# Swapping side chains on a minibinder for methylglyoxal synthase

The target is bacterial methylglyoxal synthase.

Target sequence: MTDQDVSARGVKNVALIAHDNCKQKLCNWVVRHREKFVHCRLSATGTTGKLIAEQSGLQVHRFHSGPLGGDQQIGALISEGQIDLLIFFWDPLEPMSHDPDIKALLRLATLWNVPTACNESTANFLVSSPSFSTYQPERPSFEGYLGRSVP

Starting binder, 63 residues: SREIERVLRAMVELYRSFGRQSAEIQQRVGNDPEESEREFAELTARFRRRRRALEREYERAQQ

This is the structural model for those sequences.
Amino acid sequence: MTDQDVSARGVKNVALIAHDNCKQKLCNWVVRHREKFVHCRLSATGTTGKLIAEQSGLQVHRFHSGPLGGDQQIGALISEGQIDLLIFFWDPLEPMSHDPDIKALLRLATLWNVPTACNESTANFLVSSPSFSTYQPERPSFEGYLGRSVP
Amino acid sequence: SREIERVLRAMVELYRSFGRQSAEIQQRVGNDPEESEREFAELTARFRRRRRALEREYERAQQ
Repeated sequence: MTDQDVSARGVKNVALIAHDNCKQKLCNWVVRHREKFVHCRLSATGTTGKLIAEQSGLQVHRFHSGPLGGDQQIGALISEGQIDLLIFFWDPLEPMSHDPDIKALLRLATLWNVPTACNESTANFLVSSPSFSTYQPERPSFEGYLGRSVP
Repeated sequence: SREIERVLRAMVELYRSFGRQSAEIQQRVGNDPEESEREFAELTARFRRRRRALEREYERAQQ
């Protein structure tokens, strides 16, 4: 009941990223939890977004692939406060060539207090929360964050 | 601390600028897949170079 009451003004913006061989795993997870995402605005990098749209039937805004700046497009949205949840599956056993992009994006998500799941276990906790559809990240002031002392 | 603050602000602006430039590219040449791909690849390469430079500045400011 309360979930539908909030959806019109608190549309949850969810970013979905899968690197390497994690695309089908992320897609299967989204399909399994389809009912949680029907009222969300979904964004994804290119190939991952296509797969999710085809297999779930959900509407997905597709950015470019990673080599063409898809991760950076999502990072831009995070820096503008437009992402409420980040689901970002990547394979730690793959070569480390993606690490700078991954690290940078996670830094932004941390700065903007974006709930982030990098594995299915954490993603399950997020979608099973009674607060899932109503939660809005409290964003710390960027100026306040920058003014903190570092021990 | 002031140098760390400057680097973090520059990093955030780098992402925001990427968003604006990607939207401009899409509006101008989005109907031309070949040119769009070329321009996005160039934008992304410039982004990665600048990010790398900022990361080096951040590391120096940590010392």

All structures and binding outcomes here are predicted, not measured.

## Around the target's R107, S79 and A76

Problem 1. Each step alters the baseline, the best binder so far. Binder M11 has no steady target contact. True or false: M11Q changes predicted binding very little.

Solution. True. Q11 hydrogen-bonds to target R107, and binder E55 and R51 gain contacts, without evident benefit. The baseline stays.

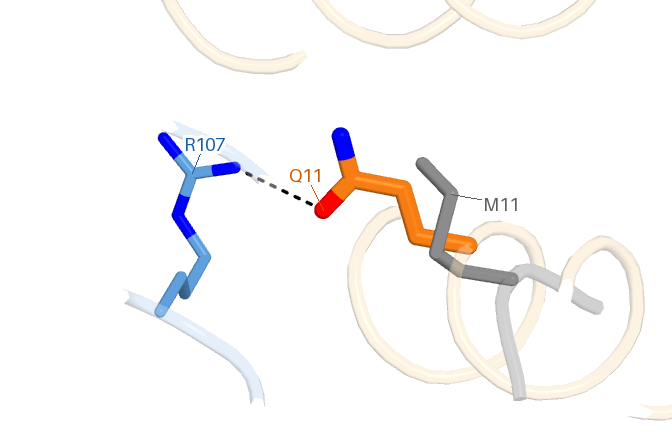
M11Q beside target R107, with the old side chain gray, the new one orange and target residues blue. The close-ups each come from a single predicted structure, whose polar contacts are dashed; the text goes by what most predictions agree on, which may be fewer bonds.

Problem 2. Binder E57 also lacks a steady contact. Does E57L make the modelled association less stable?

Solution. No, stability is about the same, and the baseline stands. L57 makes no steady contact either, which probably explains the tolerance.

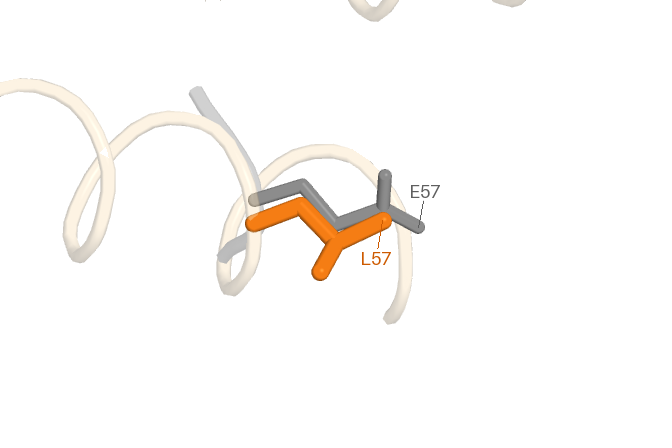
E57L, with no target residue near enough to draw.

Problem 3. Binder R16 hydrogen-bonds to the target's S79 backbone, rests against S79 and E80, and forms a salt bridge with E80. Would R16N be a stronger or weaker candidate?

Solution. Far weaker, the prediction suggests, so R16 stays. N16 hydrogen-bonds to S79 but loses the packing and salt bridge. Asparagine probably lacks the reach and charge this site favors.

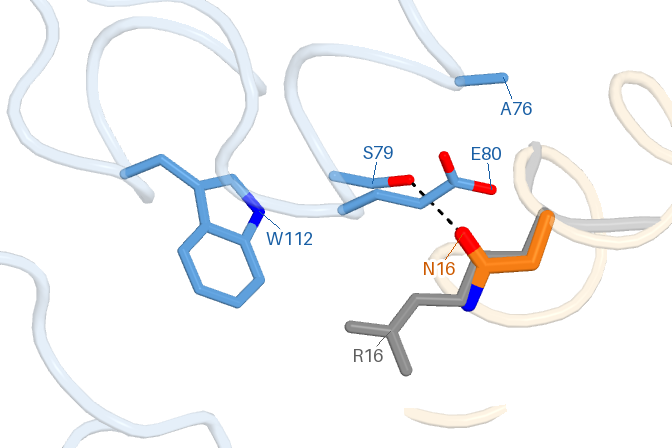
R16N with target A76, S79, E80 and W112.

Problem 4. Binder E5 grazes target L146, Y15 lies against Q72, G75 and L108, R16 holds S79 and E80, and R51 meets P100 and D101. Might E5L+Y15R+R16K+R51H weaken binding?

Solution. Yes, predicted binding is far weaker, and the swaps are dropped. No reliable binding pose emerges, so the cause cannot be traced to one swap.

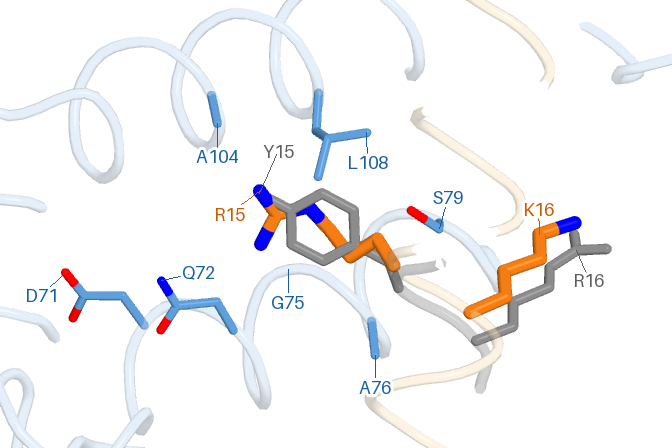
Y15R+R16K with target residues including Q72, G75, S79 and L108.

Problem 5. Binder G19 just brushes target A76. True or false: G19S changes predicted binding very little.

Solution. False; it deteriorates, and G19 stays. S19 brushes target M1 and A76, while binder Y15 gains packing on A76. These contacts do not explain the decline.

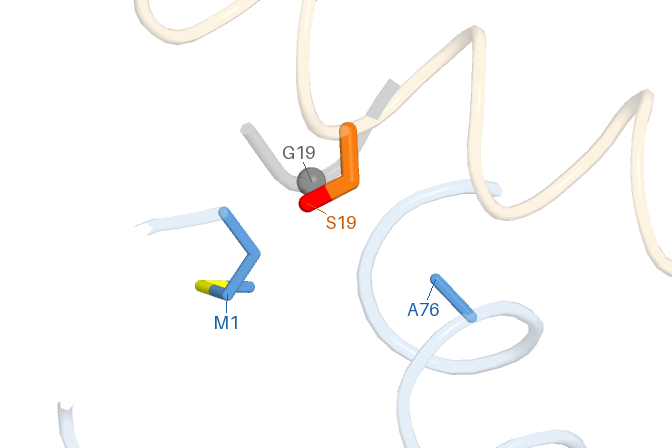
G19S with target M1 and A76.

## The target's H64–G69 loop and neighboring helix

Problem 6. Binder E37 rests against target L68. Does E37M make the modelled association less stable?

Solution. Yes, it becomes less stable, so E37 stays. M37 still meets L68, leaving the cause unclear. A hydrophobic neighbor does not guarantee that a hydrophobic swap helps.

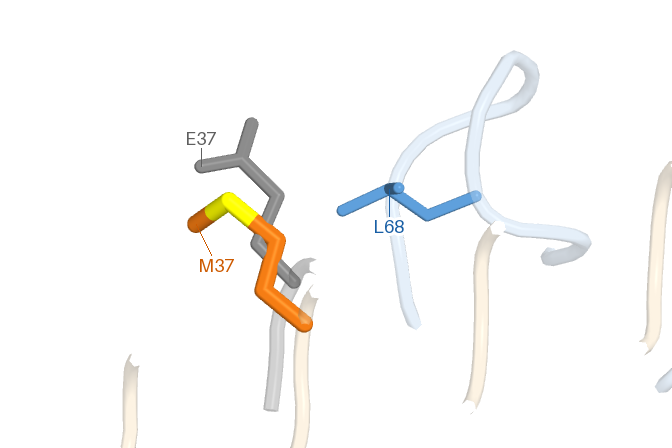
E37M with target L68.

Problem 7. Binder R16 holds target S79 and E80, and F47 lies against Q72. Would R16M+F47M be a stronger or weaker candidate?

Solution. Weaker, by prediction, and both swaps are discarded. M47 keeps Q72, but M16 turns to target L146, and other contacts shift. Losing arginine's polar contacts may contribute, as in step 3.

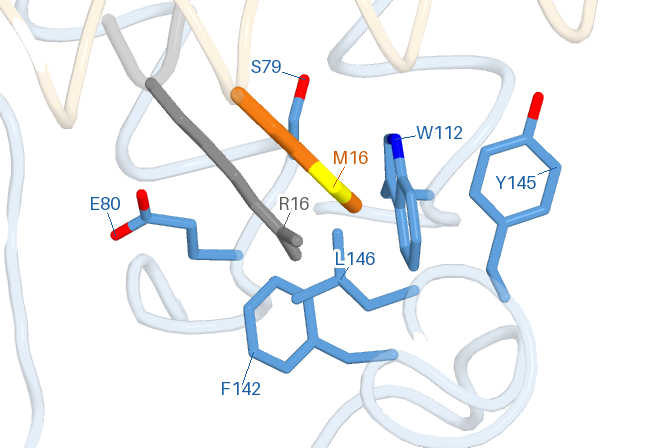
R16M with target residues including S79, E80 and L146.

Problem 8. Binder E5 grazes target L146, R16 holds S79 and E80, E37 meets L68, and F40 meets H64. Might E5K+R16Y+E37K+F40W weaken binding?

Solution. Yes, predicted binding is far weaker, and the baseline stands. The model finds no dependable pose. R16 is again replaced, but the other swaps could also matter.

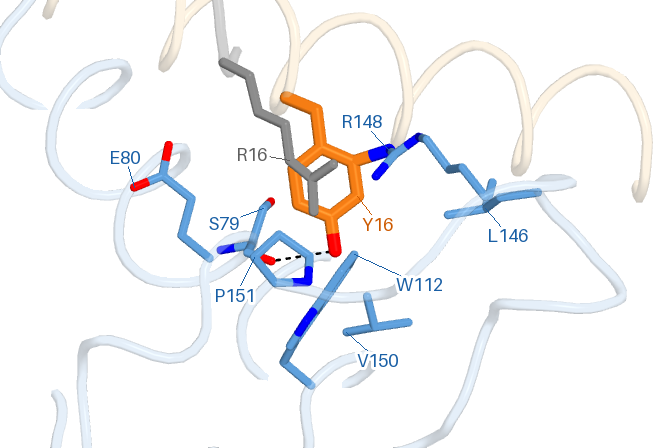
R16Y with target residues including S79, E80 and W112.

Problem 9. Binder F40 sits against target H64. True or false: F40M changes predicted binding very little.

Solution. False; it improves, and this becomes the baseline. M40 reaches both H64 and L68, although binder R48 loses its hydrogen bond to the target's G66 backbone. Flexible methionine probably follows this loop better than a rigid ring.

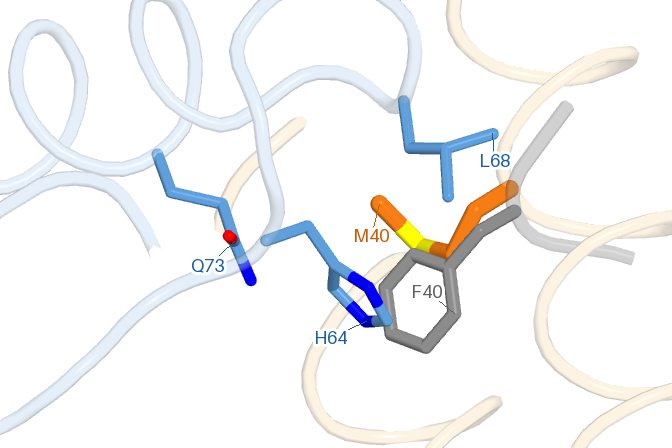
F40M with target H64, L68 and Q73.

Problem 10. Binder S22 touches target Q73, and R48 forms a salt bridge with D101. Does S22D+R48H make the modelled association less stable?

Solution. No, stability is about the same, and neither swap is kept. D22 hydrogen-bonds to target H64, while H48 only grazes Q72. The salt bridges to D101 vanish, as does binder M40's contact with H64. Gains and losses may cancel.

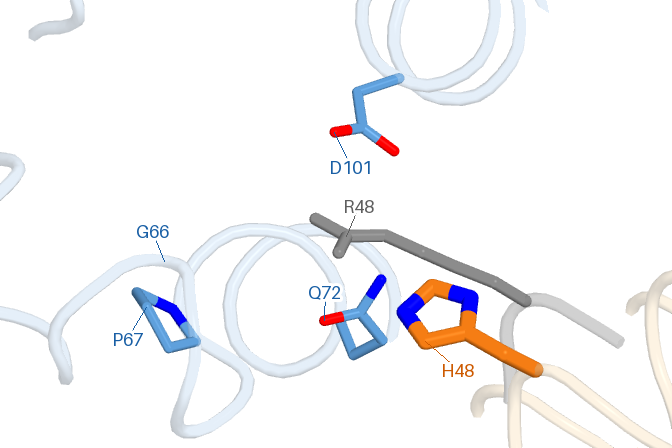
R48H with target G66, P67, Q72 and D101.

Problem 11. Binder R16 holds target S79 and E80, F18 covers G69, Q72 and Q73, S22 touches Q73, and R51 meets P100 and D101. Would R16V+F18T+S22Q+R51F be a stronger or weaker candidate?

Solution. Far weaker, the prediction suggests, so the baseline stays. V16 scarcely reaches its partners, T18 keeps only Q72, and F51 trades the D101 salt bridge for packing on A104. Q22 hydrogen-bonds to the G69 backbone. The combined losses probably outweigh these gains.

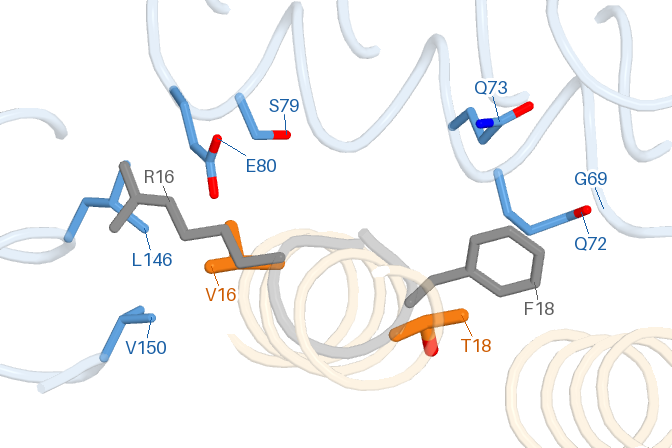
R16V+F18T with target residues including G69, Q72, Q73, S79 and E80.

## The target's Q72, W112, F142 and H64

Problem 12. Binder F47 lies against target Q72, and E55 has no steady contact. Might F47W+E55N weaken binding?

Solution. Not weaker; stronger, by prediction, and both swaps join the baseline. W47 keeps Q72, and N55 grazes P100. Binder Y15 gains packing on target A104 and a hydrogen bond to the L105 backbone. The pair may seat Y15 better, though neither swap is tested alone.

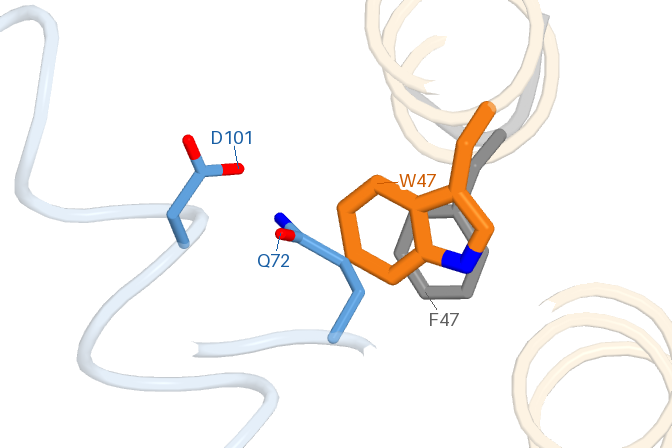
F47W with target Q72 and D101.

Problem 13. Binder V12 rests on target W112 and F142, Q26 and S36 graze H64, and T44 hydrogen-bonds to the L68 and G69 backbone. True or false: V12N+Q26D+S36T+T44V changes predicted binding very little.

Solution. False; it improves, and the whole set is carried forward. N12 keeps the aromatic packing and adds a hydrogen bond to W112. D26 hydrogen-bonds to H64, which T36 still only grazes, and binder S22 hydrogen-bonds to Q73. V44 exchanges its hydrogen bonds for packing on L68. Well-matched polar and nonpolar partners probably help, but no single swap can be credited.

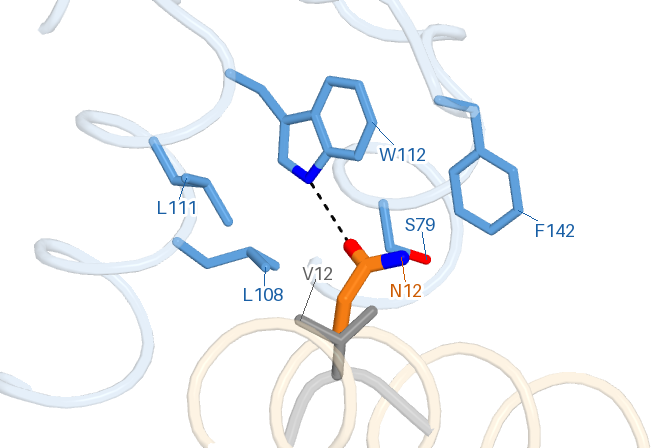
V12N with target S79, L108, L111, W112 and F142.

Problem 14. Binder E5 now has no steady contact, R9 touches target L146, R16 holds S79 and E80, and M40 spans H64 and L68. Does E5Q+R9K+R16A+M40I make the modelled association less stable?

Solution. Yes, it becomes less stable, and the swaps are dropped. Q5 hydrogen-bonds to the L146 backbone, K9 moves to F142, and I40 keeps its partners. However, A16 hardly reaches the target, and binder V44 loses L68. The shortened side chain at 16 is a plausible contributor.

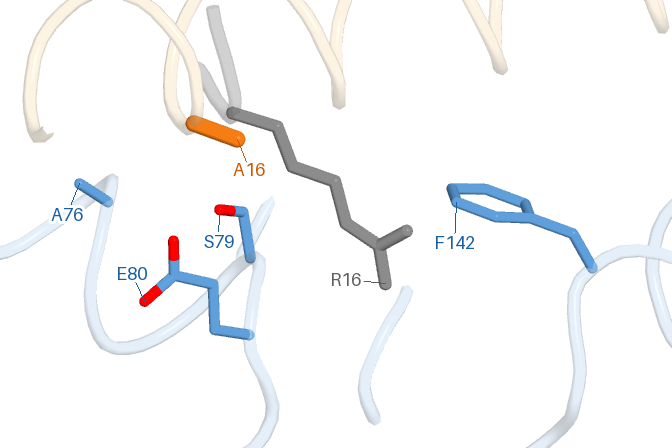
R16A with target A76, S79, E80 and F142.

Problem 15. Binder R9 touches target L146, and A41 grazes L68. Would R9Q+A41L be a stronger or weaker candidate?

Solution. Neither; it is predicted to be equivalent, and the baseline stays. Q9 shifts to F142, and L41 packs against L68. Both positions may be tolerant, or their effects may cancel.

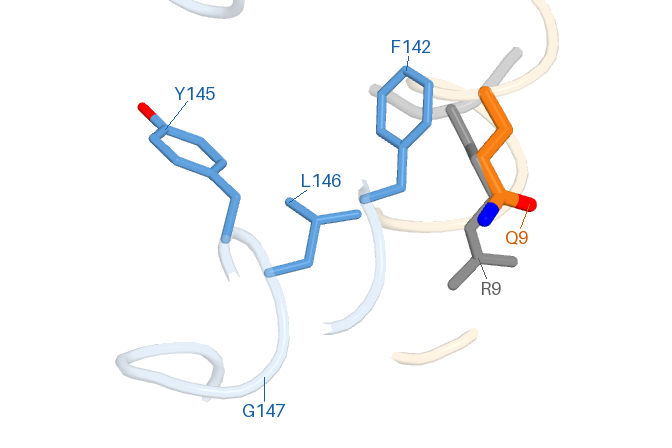
R9Q with target F142, Y145, L146 and G147.

Problem 16. Binder D26 hydrogen-bonds to target H64. Might D26Y weaken binding?

Solution. Yes, predicted binding is far weaker, so D26 stays. Y26 still hydrogen-bonds to H64 and also packs against it, but binder S22 loses Q73 and M40 loses L68. The bulky ring probably disturbs its neighbors' fit.

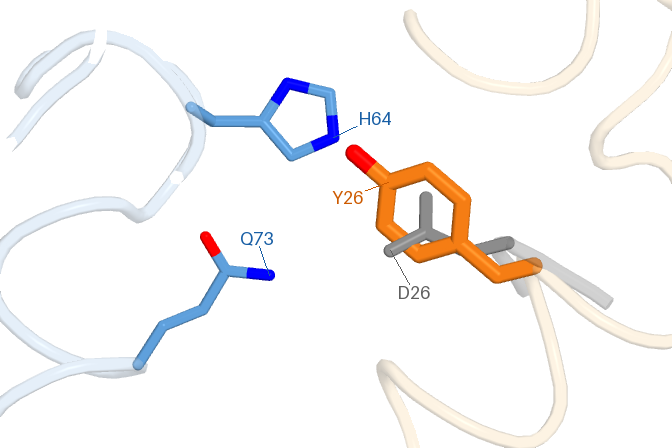
D26Y with target H64 and Q73.

## What the target favors

The best design comes from step 13 and carries V12N+Q26D+S36T+F40M+T44V+F47W+E55N. Its modelled interface is confident, and its predicted binding is far better than the starting binder's.

Final binder: SREIERVLRAMNELYRSFGRQSAEIDQRVGNDPEETEREMAELVARWRRRRRALNREYERAQQ

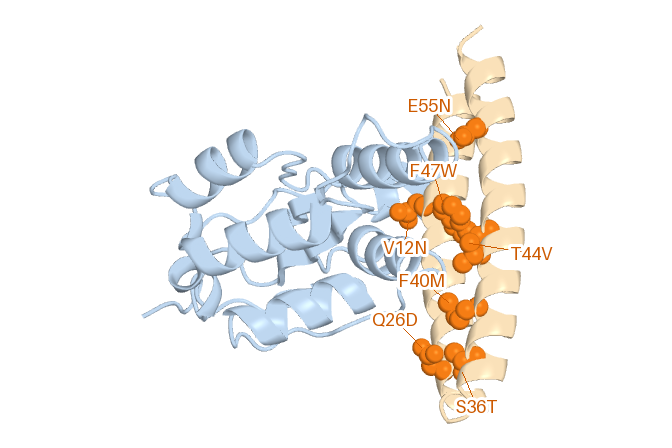
The final complex, with the target pale blue, the binder pale orange and side chains that differ from the start as orange spheres.

The predictions favor arginine at binder position 16, reaching target S79 and E80. Every design replacing it fares worse, though only R16N tests that alone. Binder Y15, F18 and W47 place aromatic rings around target Q72, with Y15 extending to A104, L105 and L108. These contacts are modelled, but no step isolates their value.

Along the target's loop, the predictions favor flexible methionine at binder 40 and glutamate over methionine at 37, with V44 also meeting L68. Small polar binder residues supply hydrogen bonds: N12 to target W112, S22 to Q73 and D26 to H64. Binder R48 and R51 pair with target D101, although one variant loses those salt bridges without a net penalty.

The predictions argue against shortening binder R16, putting a bulky ring at 26 or enlarging G19 to serine. They reward a new contact only in some settings, so check what each swap costs its neighbors.